User: A methionine on a strand of GTP cyclohydrolase I from Clostridioides difficile meets both a strand and a helix of a 71-residue minibinder. How do mutations in the binder change this interface?
Target: MHSYTEDQIMAAESAISGLLAAFNIDEGDHTDNTPHRVAKAWADVLGGYTENPADHLATTFTAPQNPGLVVVRNIRMQSTCAHHLLPITGTATVAYRPRPGERVVGLSKINRLVDGYARRLQVQENI
Starting binder: GSITVKVIAATPNRQPVIIKFDFDNDDEDLEDGLSLLLNVLKAFLKMMGIDWDDDDDDDDEDVFVEIEVEN

In silico complex, binder last:
């Protein structure tokens, strides 16, 4: 799993400093460290680009004795619109019925799948 | 959530995979949120051996996808 480099974080920090300066925003001690905090926060918000989220489904089980309906509910998603970098939030539910001998994944893997893709910018044409 | 999007993906030989997203956002952001839903669906179908990707012509099953939107 890859993460953004310190050089990338510092470049992002400079961009945020420029944003505050462009709008003449200065709240003293309250905003002195804002560019650094924002840069680190956005590295997390955009962390899905440092991985292939589908890889979370690579570890599976054969579920020979319980091929019934699987429902994973209340998957929280927090994502970002590509057009204005504004939040997209909500919840997801995944339901499926595996055939006997088919692969199933654990609940945490489905949550990580959703979270991984949610940590990318969302735009309809990237489907 | 203000807007519910439900995607139902089916093949002739099995029960559907259902993915439902309840978005807190207004309808203007909904189209962007659909990309998250469809990426999750595609990955899930691939895990089940159902290839919705266009890079392979050897498709064992036809995939029917229905999208329902509810305000």
């Amino acid at each position: 799993m890859h993460s953004y480099t310190e050089d990338q974080i510092m470049a992002a920090e400079s961009a945020i400093s420029g944003l505050l300066a462009a709008f003449n925003i200065d709240e003293g001690d309250h905003t002195d460290n804002t560019p650094h905090r924002v840069a680190k926060a956005w590295a997390d918000v955009l962390g899905g680009y440092t991985e292939n989220p589908a890889d979370h489904l690579a570890t599976t089980f054969t579920a020979p004795q319980n091929p019934g309906l699987v429902v994973v509910r209340n998957i929280r998603m927090q994502s970002t619109c590509a057009h204005h970098l504004l939040p997209i939030t909500g919840t997801a539910t995944v339901a499926y019925r595996p055939r006997p001998g088919e692969r199933v994944v654990g609940l945490s893997k489905i949550n990580r799948l959703v979270d991984g893709y949610a940590r990318r910018l969302q735009v309809q044409e990237n489907i | 959530g203000s807007i519910t999007v439900k995607v139902i993906a089916a093949t002739p030989n099995r029960q559907p995979v259902i993915i439902k997203f309840d978005f807190d956002n207004d309808d203007e952001d909904l189209e962007d949120g659909l990309s998250l839903l469809l990426n999750v669906l595609k990955a899930f179908l691939k895990m089940m051996g159902i290839d919705w990707d266009d890079d392979d012509d050897d498709d064992d099953e036809d995939v029917f996808v229905e999208i329902e939107v509810e305000n």

Advisor: Everything I describe, from structures to whether binding rises or falls, is computed, with no measurement to confirm it. That methionine is Met77. The binder's second strand pairs with the target's strand from Thr89 to Ala95, while its helix lies against target helices and loops. Each design is built on the best design so far and compared with it.

User: Take aspartate in place of Asn13 and methionine in place of Phe44. Asn13 grazes target Arg99; Phe44 rests on target Val94, Tyr96 and Ile110.

Advisor: This ranks higher and becomes the best design so far. Met44 keeps those partners and adds target Leu113, perhaps because a flexible chain fits better than a ring. Asp13 still only grazes Arg99, though its charge may help.

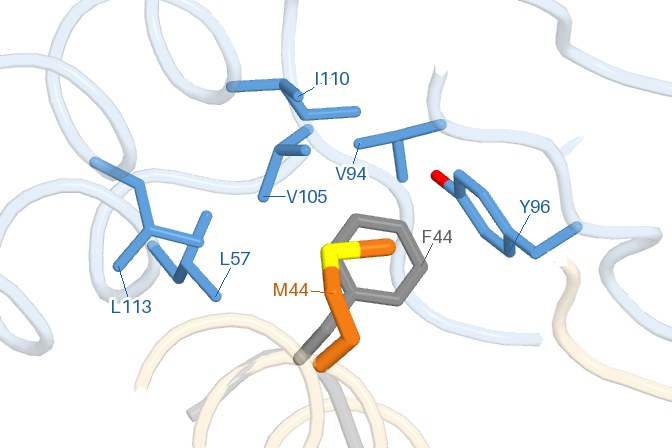
Methionine in place of Phe44 near Val94, Tyr96, Ile110 and Leu113, with the old side chain gray, the new orange and the target's residues blue. Only one of the repeated predictions is pictured each time, with dashes for its possible hydrogen bonds; the text follows the consensus of the predictions, so the two can differ.

User: What about isoleucine in place of Asn25 and leucine in place of Ala43? Asn25 hydrogen-bonds to the target backbone at Pro87 and Thr89; Ala43 touches target Ala54 and Leu113.

Advisor: The design ranks far lower. Ile25 cannot make those bonds. Leu43 reaches target Pro53, Leu57 and Tyr117 too, but Met44 loses Leu113, suggesting crowding.

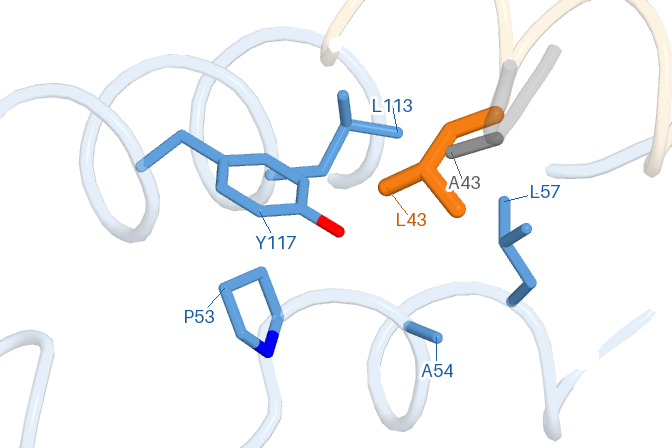
Leucine in place of Ala43, with target Pro53, Ala54, Leu57, Leu113 and Tyr117.

User: And methionine in place of Ile19, which contacts target Val94, with threonine in place of Phe23, which lies on target Met77 and Ile88?

Advisor: The pair is predicted to be harmful. Met19 retains Val94, but Thr23 trades its hydrophobic contacts for a hydrogen bond to the target's Thr89 backbone, and binder Asp24 loses its bonds there. Removing the ring probably costs more than that bond repays.

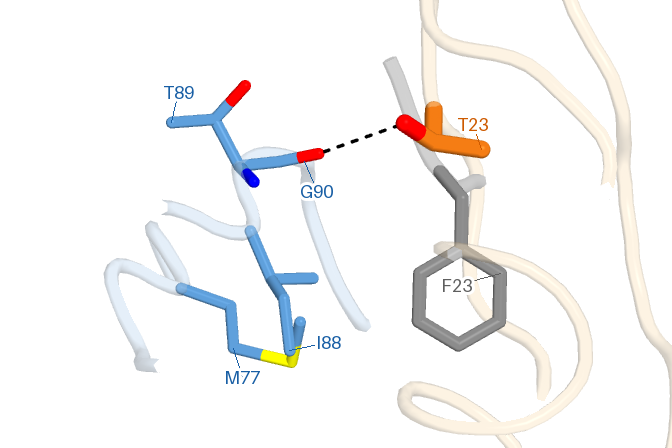
Threonine in place of Phe23, with target Met77, Ile88 and Thr89.

User: Consider proline in place of Lys20 and threonine in place of Asp32. Lys20 pairs backbones with target Thr93; Asp32 hydrogen-bonds to target His83 and Gln124.

Advisor: It scores far below the best design so far, and no reliable bound arrangement emerges. Proline lacks the backbone NH used in strand pairing, making it the likelier cause.

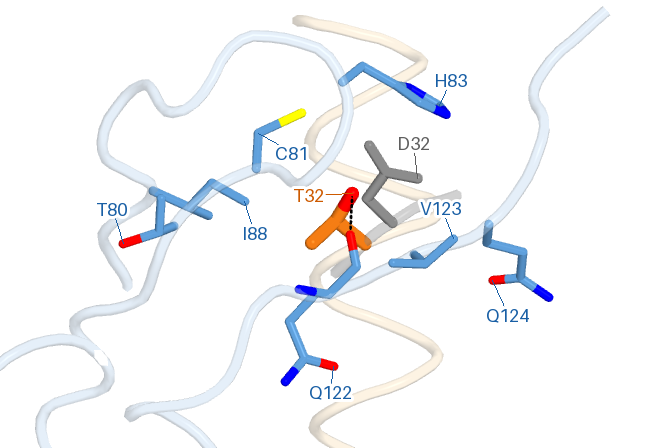
Threonine in place of Asp32, with target Cys81, His83, Gln122 and Gln124.

User: Suppose there is isoleucine in place of Phe23 and leucine in place of Met44, the residues on the target's Met77 and Val94 patches.

Advisor: That ranks worse. Ile23 hardly reaches Met77 or Ile88, and Leu44 keeps only target Leu113. Both stay hydrophobic but apparently lack the reach.

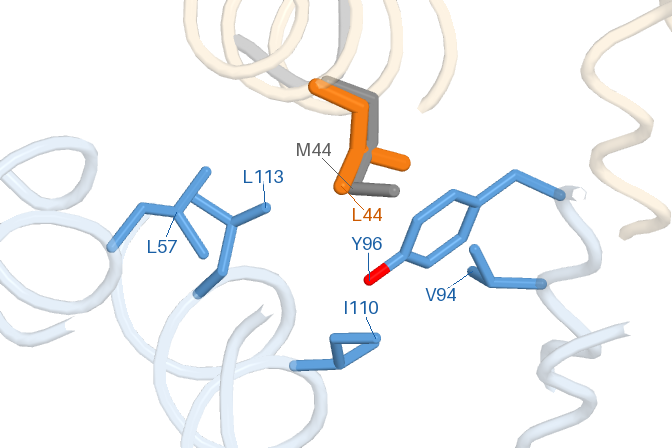
Leucine in place of Met44, with target Val94, Tyr96, Ile110 and Leu113.

User: How about histidine in place of Ile19, against target Val94, and methionine in place of Asn39, against target Tyr117?

Advisor: Together they are predicted to diminish binding sharply. The binder cannot be placed with confidence, so contacts offer no explanation. A polar ring may suit Val94 poorly.

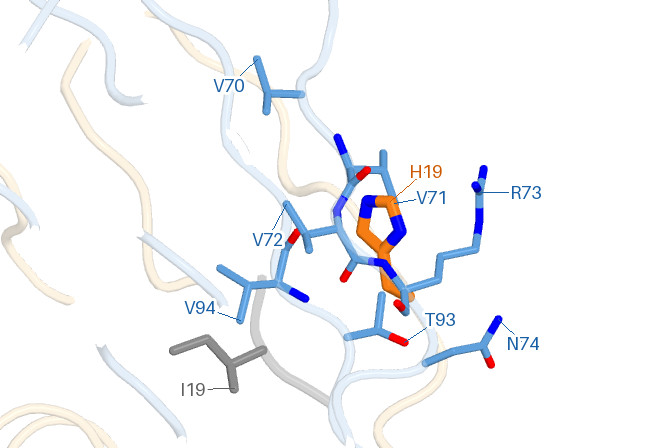
Histidine in place of Ile19, overlaid on the earlier design's pose, near target Val72, Thr93 and Val94.

User: What of valine in place of Ala43 and isoleucine in place of Met47? Ala43 meets target Ala54 and Leu113; Met47 meets target Leu57, Tyr96 and Val105.

Advisor: This design ranks lower. Val43 adds target Leu57 and Tyr117, but Met44 again loses Leu113, and Ile47 misses Tyr96. Crowding may contribute, as may the poorer helix propensity of side chains branched near the backbone.

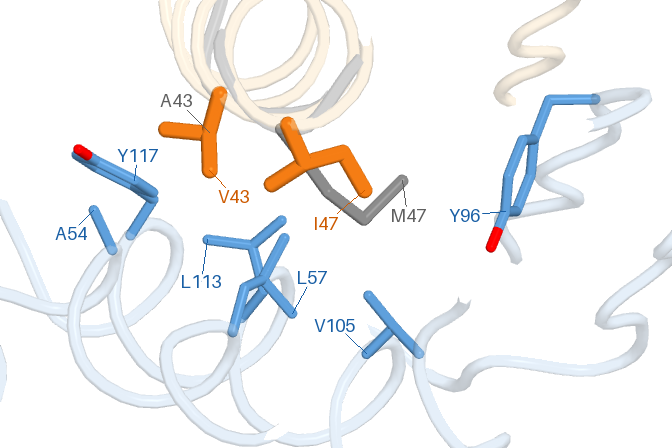
Valine in place of Ala43 and isoleucine in place of Met47, with target Ala54, Leu57, Tyr96 and Leu113.

User: Take valine in place of Phe23, on target Met77 and Ile88, with glutamine in place of Asn39, on target Tyr117.

Advisor: The combination scores below the best design so far. Gln39 keeps Tyr117 and gains a hydrogen bond to target Gln122, but Val23 only skims the ring's partners. Again, a smaller residue seems to underfill this spot.

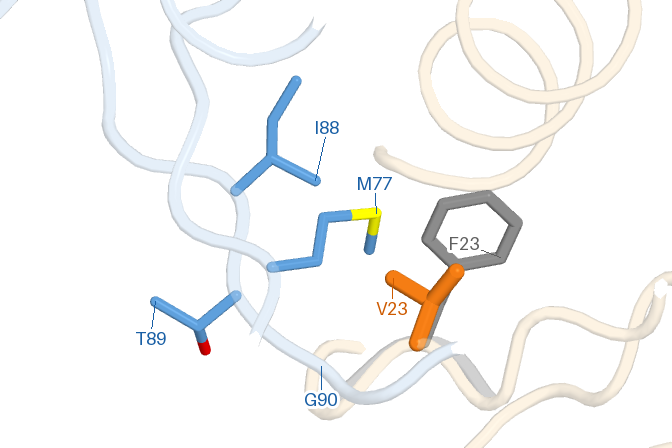
Valine in place of Phe23, with target Met77 and Ile88.

User: And leucine in place of Arg14 with glutamate in place of Asp29? Arg14 lies by target Arg99 and forms a salt bridge with Glu102; Asp29 brushes target Pro87 and Ile88.

Advisor: These are predicted to be harmful. Leu14 touches target Arg97 instead, and Glu29 reaches target Cys81 and Ile88. The lost salt bridge plausibly outweighs any relief from separating two positive charges.

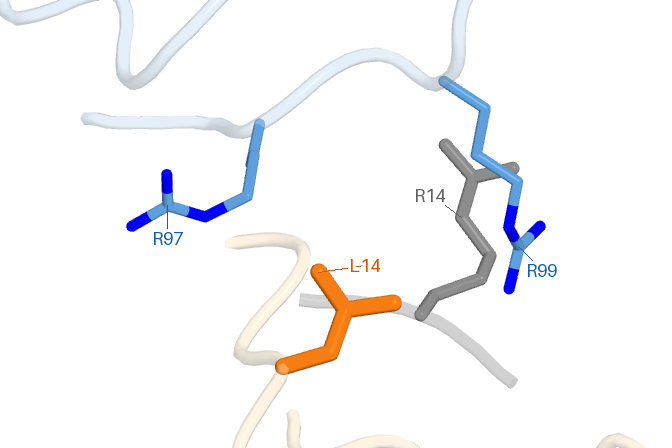
Leucine in place of Arg14 near target Arg97 and Arg99, with the old binder overlaid on the new pose.

User: What happens with glutamate in place of Lys20, paired with target Thr93, and glycine in place of Ser35, hydrogen-bonded to target Gln122 and Val123?

Advisor: The design ranks about level, so it is not carried forward. Glu20 keeps the backbone bond despite its reversed charge. Gly35 loses the serine's bonds, which may therefore contribute little.

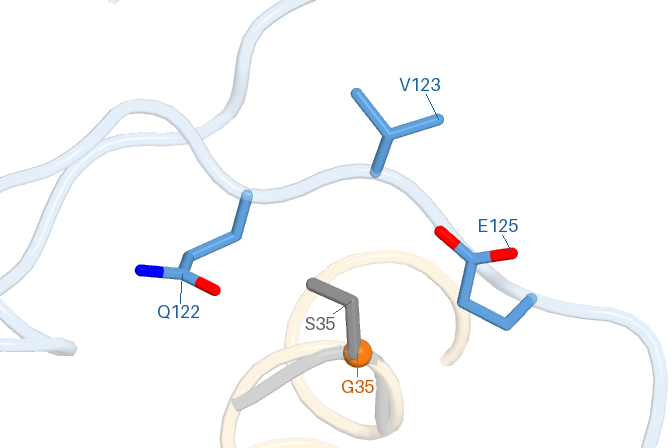
Glycine in place of Ser35, with target Gln122, Val123 and Glu125.

User: What about glutamine in place of Lys20, opposite target Thr93, and isoleucine in place of Leu38, which just brushes target Ile127?

Advisor: The pair is predicted to be harmless, without improving on the best design so far. Gln20 preserves the pairing, and Ile38 settles against Ile127, apparently to little benefit.

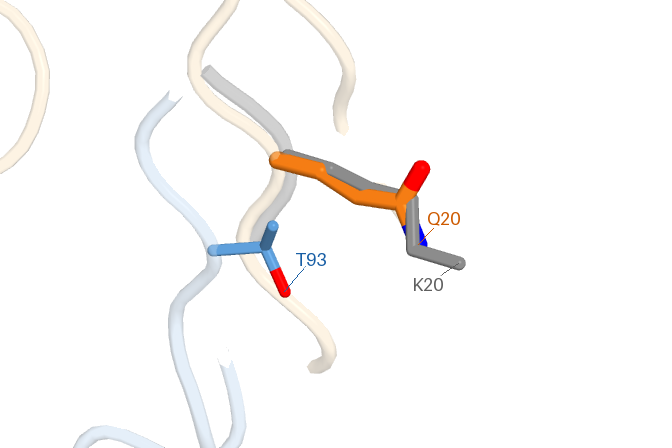
Glutamine in place of Lys20, with target Thr93.

User: Consider isoleucine in place of Lys20, again at Thr93, and valine in place of Asp32, which bonds to target His83 and Gln124 and touches Cys81, Gln122 and Val123.

Advisor: It ranks about the same and is not kept. Ile20 still pairs with Thr93. Val32 loses the hydrogen bonds but nestles against Cys81 and Gln122 through Gln124, so compact packing may compensate.

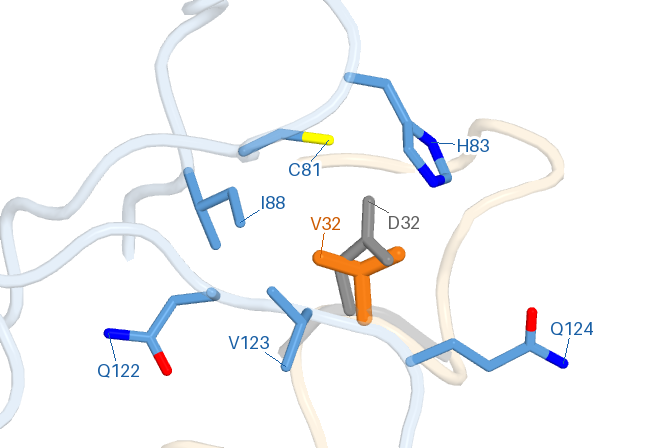
Valine in place of Asp32, with target Cys81, His83, Gln122 and Val123.

User: How does serine in place of Asp22 fare with phenylalanine in place of Val40? Asp22 pairs backbones with target Thr91; Val40 touches target Val114.

Advisor: That design ranks worse. Ser22 maintains the pairing. Phe40 spreads onto target Val94, Ile110 and Leu113, while Met44 loses Val94 and Ala43 loses Ala54, so the ring may displace its neighbours.

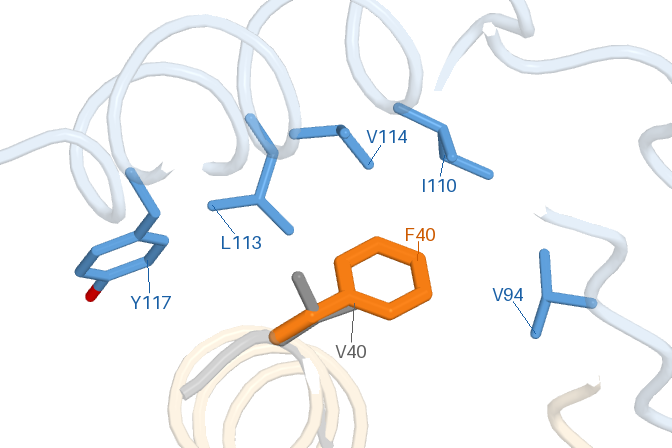
Phenylalanine in place of Val40, with target Val94, Ile110, Leu113 and Val114.

User: Suppose there is tryptophan in place of Phe21 and tyrosine in place of Leu36. Both old residues touch target Met77; Phe21 also meets Ala92, and Leu36 meets Tyr117, Ala118 and Gln122.

Advisor: The result scores far below the best design so far. Trp21 leaves Ala92 for target Ile88, Gly90 and Thr91, and Tyr36 hydrogen-bonds to the target's Val114 backbone. Binder Phe23 loses Met77, suggesting too much bulk around it.

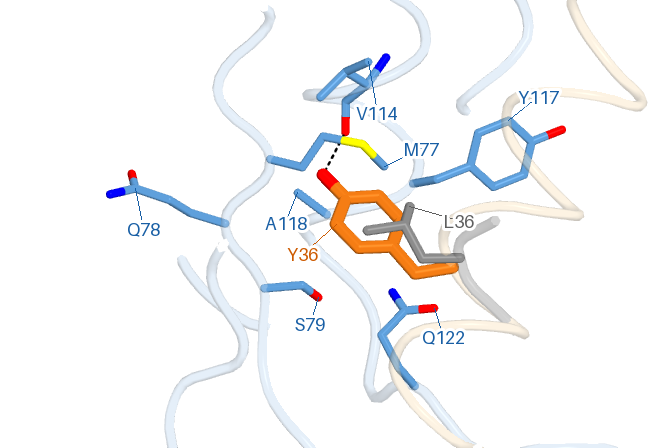
Tyrosine in place of Leu36, with target Met77, Val114, Tyr117 and Gln122.

User: And arginine in place of Gln15, which rests on target Arg97, with glutamine in place of Ile18, backbone-paired with target Ala95?

Advisor: This is predicted to boost binding and becomes the best design so far. Arg15 only grazes Arg97, and Gln18 keeps the pairing. Elsewhere, binder Asp29 gains target Ile88 and Asn25 loses its hydrogen bonds. These contacts don't explain the gain.

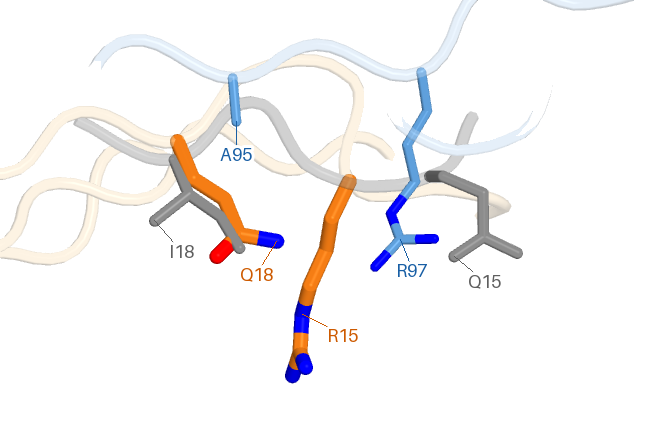
Glutamine in place of Ile18 and arginine in place of Gln15, with target Ala95 and Arg97.

User: Take glutamate in place of Asp22, paired with target Thr91, and valine in place of Gly33, which skims target Ile88.

Advisor: The design ranks lower. Glu22 stays paired and Val33 presses on Ile88, but binder Asp24 loses its salt bridge to target Arg76, and Asp32 its bond to His83. The added bulk may shift the binder.

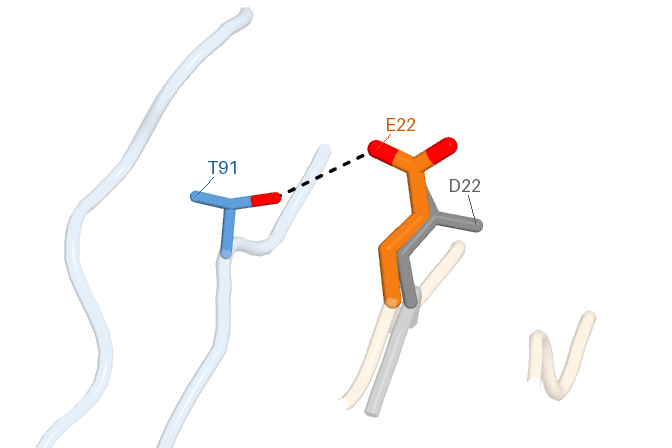
Glutamate in place of Asp22, with target Thr91.

User: What about asparagine in place of both Phe21 and Phe23, the rings on target Met77?

Advisor: It ranks far worse, with no dependable model of the complex. Small polar side chains presumably cannot cover this hydrophobic patch, and may weaken the binder's own core.

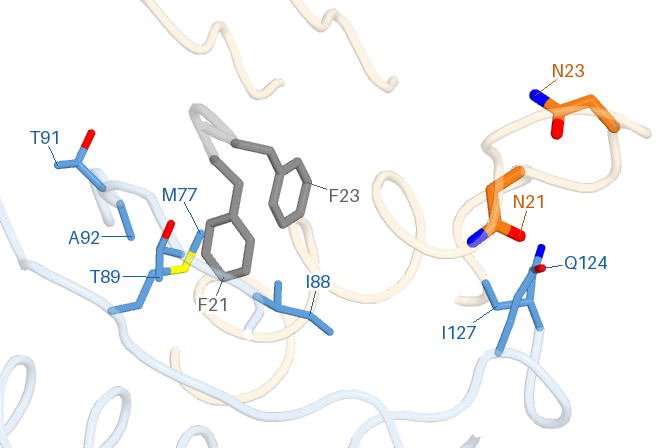
Asparagine in place of Phe21 and Phe23, overlaid on the earlier design's pose, near target Met77, Ile88 and Ala92.

User: Consider leucine in place of both Lys20 and Asp24. Lys20 lies along target Thr93; Asp24 forms a salt bridge with target Arg76 and hydrogen-bonds to Thr89.

Advisor: These are predicted to diminish binding. Both leucines keep their backbone pairing, but Leu24, now against Thr89 and Gly90, gives up the salt bridge and side-chain hydrogen bond. Given position 20's tolerance, that loss is the likelier cause.

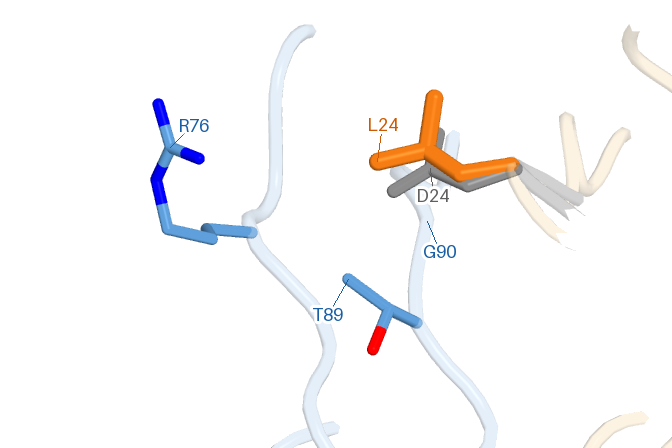
Leucine in place of Asp24, with target Arg76, Thr89 and Gly90.

User: And isoleucine in place of Asp29, on target Ile88, with leucine in place of Asp32, which touches target Cys81 and Gln122 and bonds to His83?

Advisor: This ranks far lower. Ile29 keeps Ile88, while Leu32 loses the His83 bond and adds target Ile88, Val123 and Gln124. Binder Leu36 loses Met77, and Asp13 a salt bridge to Arg99. Since valine at 32 is tolerated, leucine's size or the loss of both charges may be responsible.

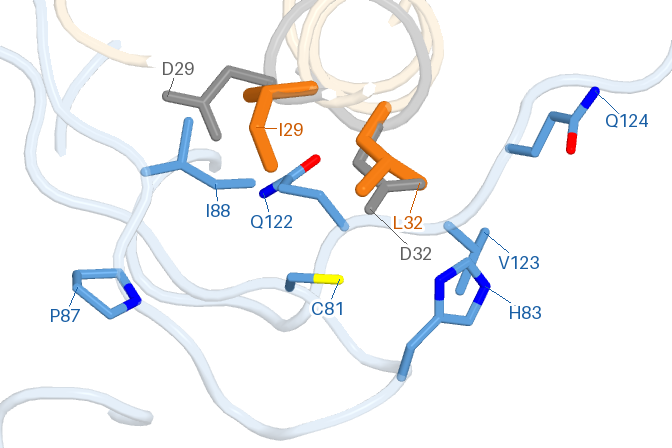
Leucine in place of Asp32 and isoleucine in place of Asp29, with target Cys81, His83, Ile88 and Gln122.

User: Which design comes out best overall?

Advisor: The one with Asp13, Arg15, Gln18 and Met44, which ranks far higher than the start and has a confidently predicted interface. Its mutations arrive in pairs, so none earns sole credit.
Final binder: GSITVKVIAATPDRRPVQIKFDFDNDDEDLEDGLSLLLNVLKAMLKMMGIDWDDDDDDDDEDVFVEIEVEN

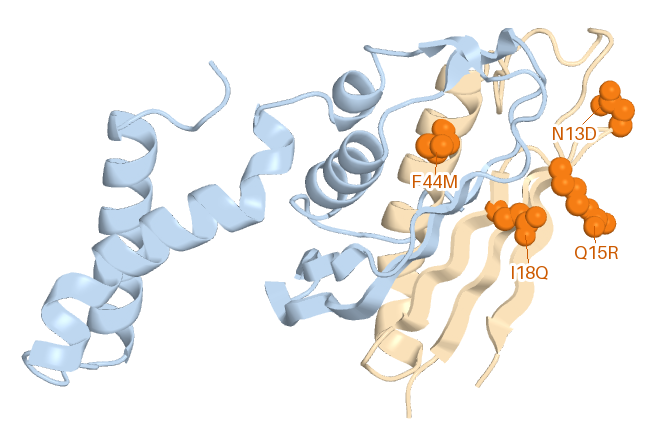
The final complex, target pale blue and binder pale orange, with side chains that differ from the start as orange spheres.

User: What does this target want from a binder?

Advisor: The predictions favor a strand whose backbone pairs with target Thr89 through Ala95, with varied side chains tolerated at binder position 20. They favor Phe21, Phe23 and Leu36 around target Met77, and hydrophobic Ile19 on Val94. Along the binder's helix, they favor compact Val40 and Ala43, with flexible Met44 and Met47 reaching target Tyr96. At the edges, they favor complementary charges: binder Asp13, Arg14 and Asp24 facing target Arg99, Glu102 and Arg76.

They disfavor designs with proline in the pairing strand, smaller or polar replacements for the phenylalanines, or extra bulk at binder positions 21, 33, 36, 40 and 43. Against this target, additional contacts often accompany weaker predicted binding when existing ones are displaced.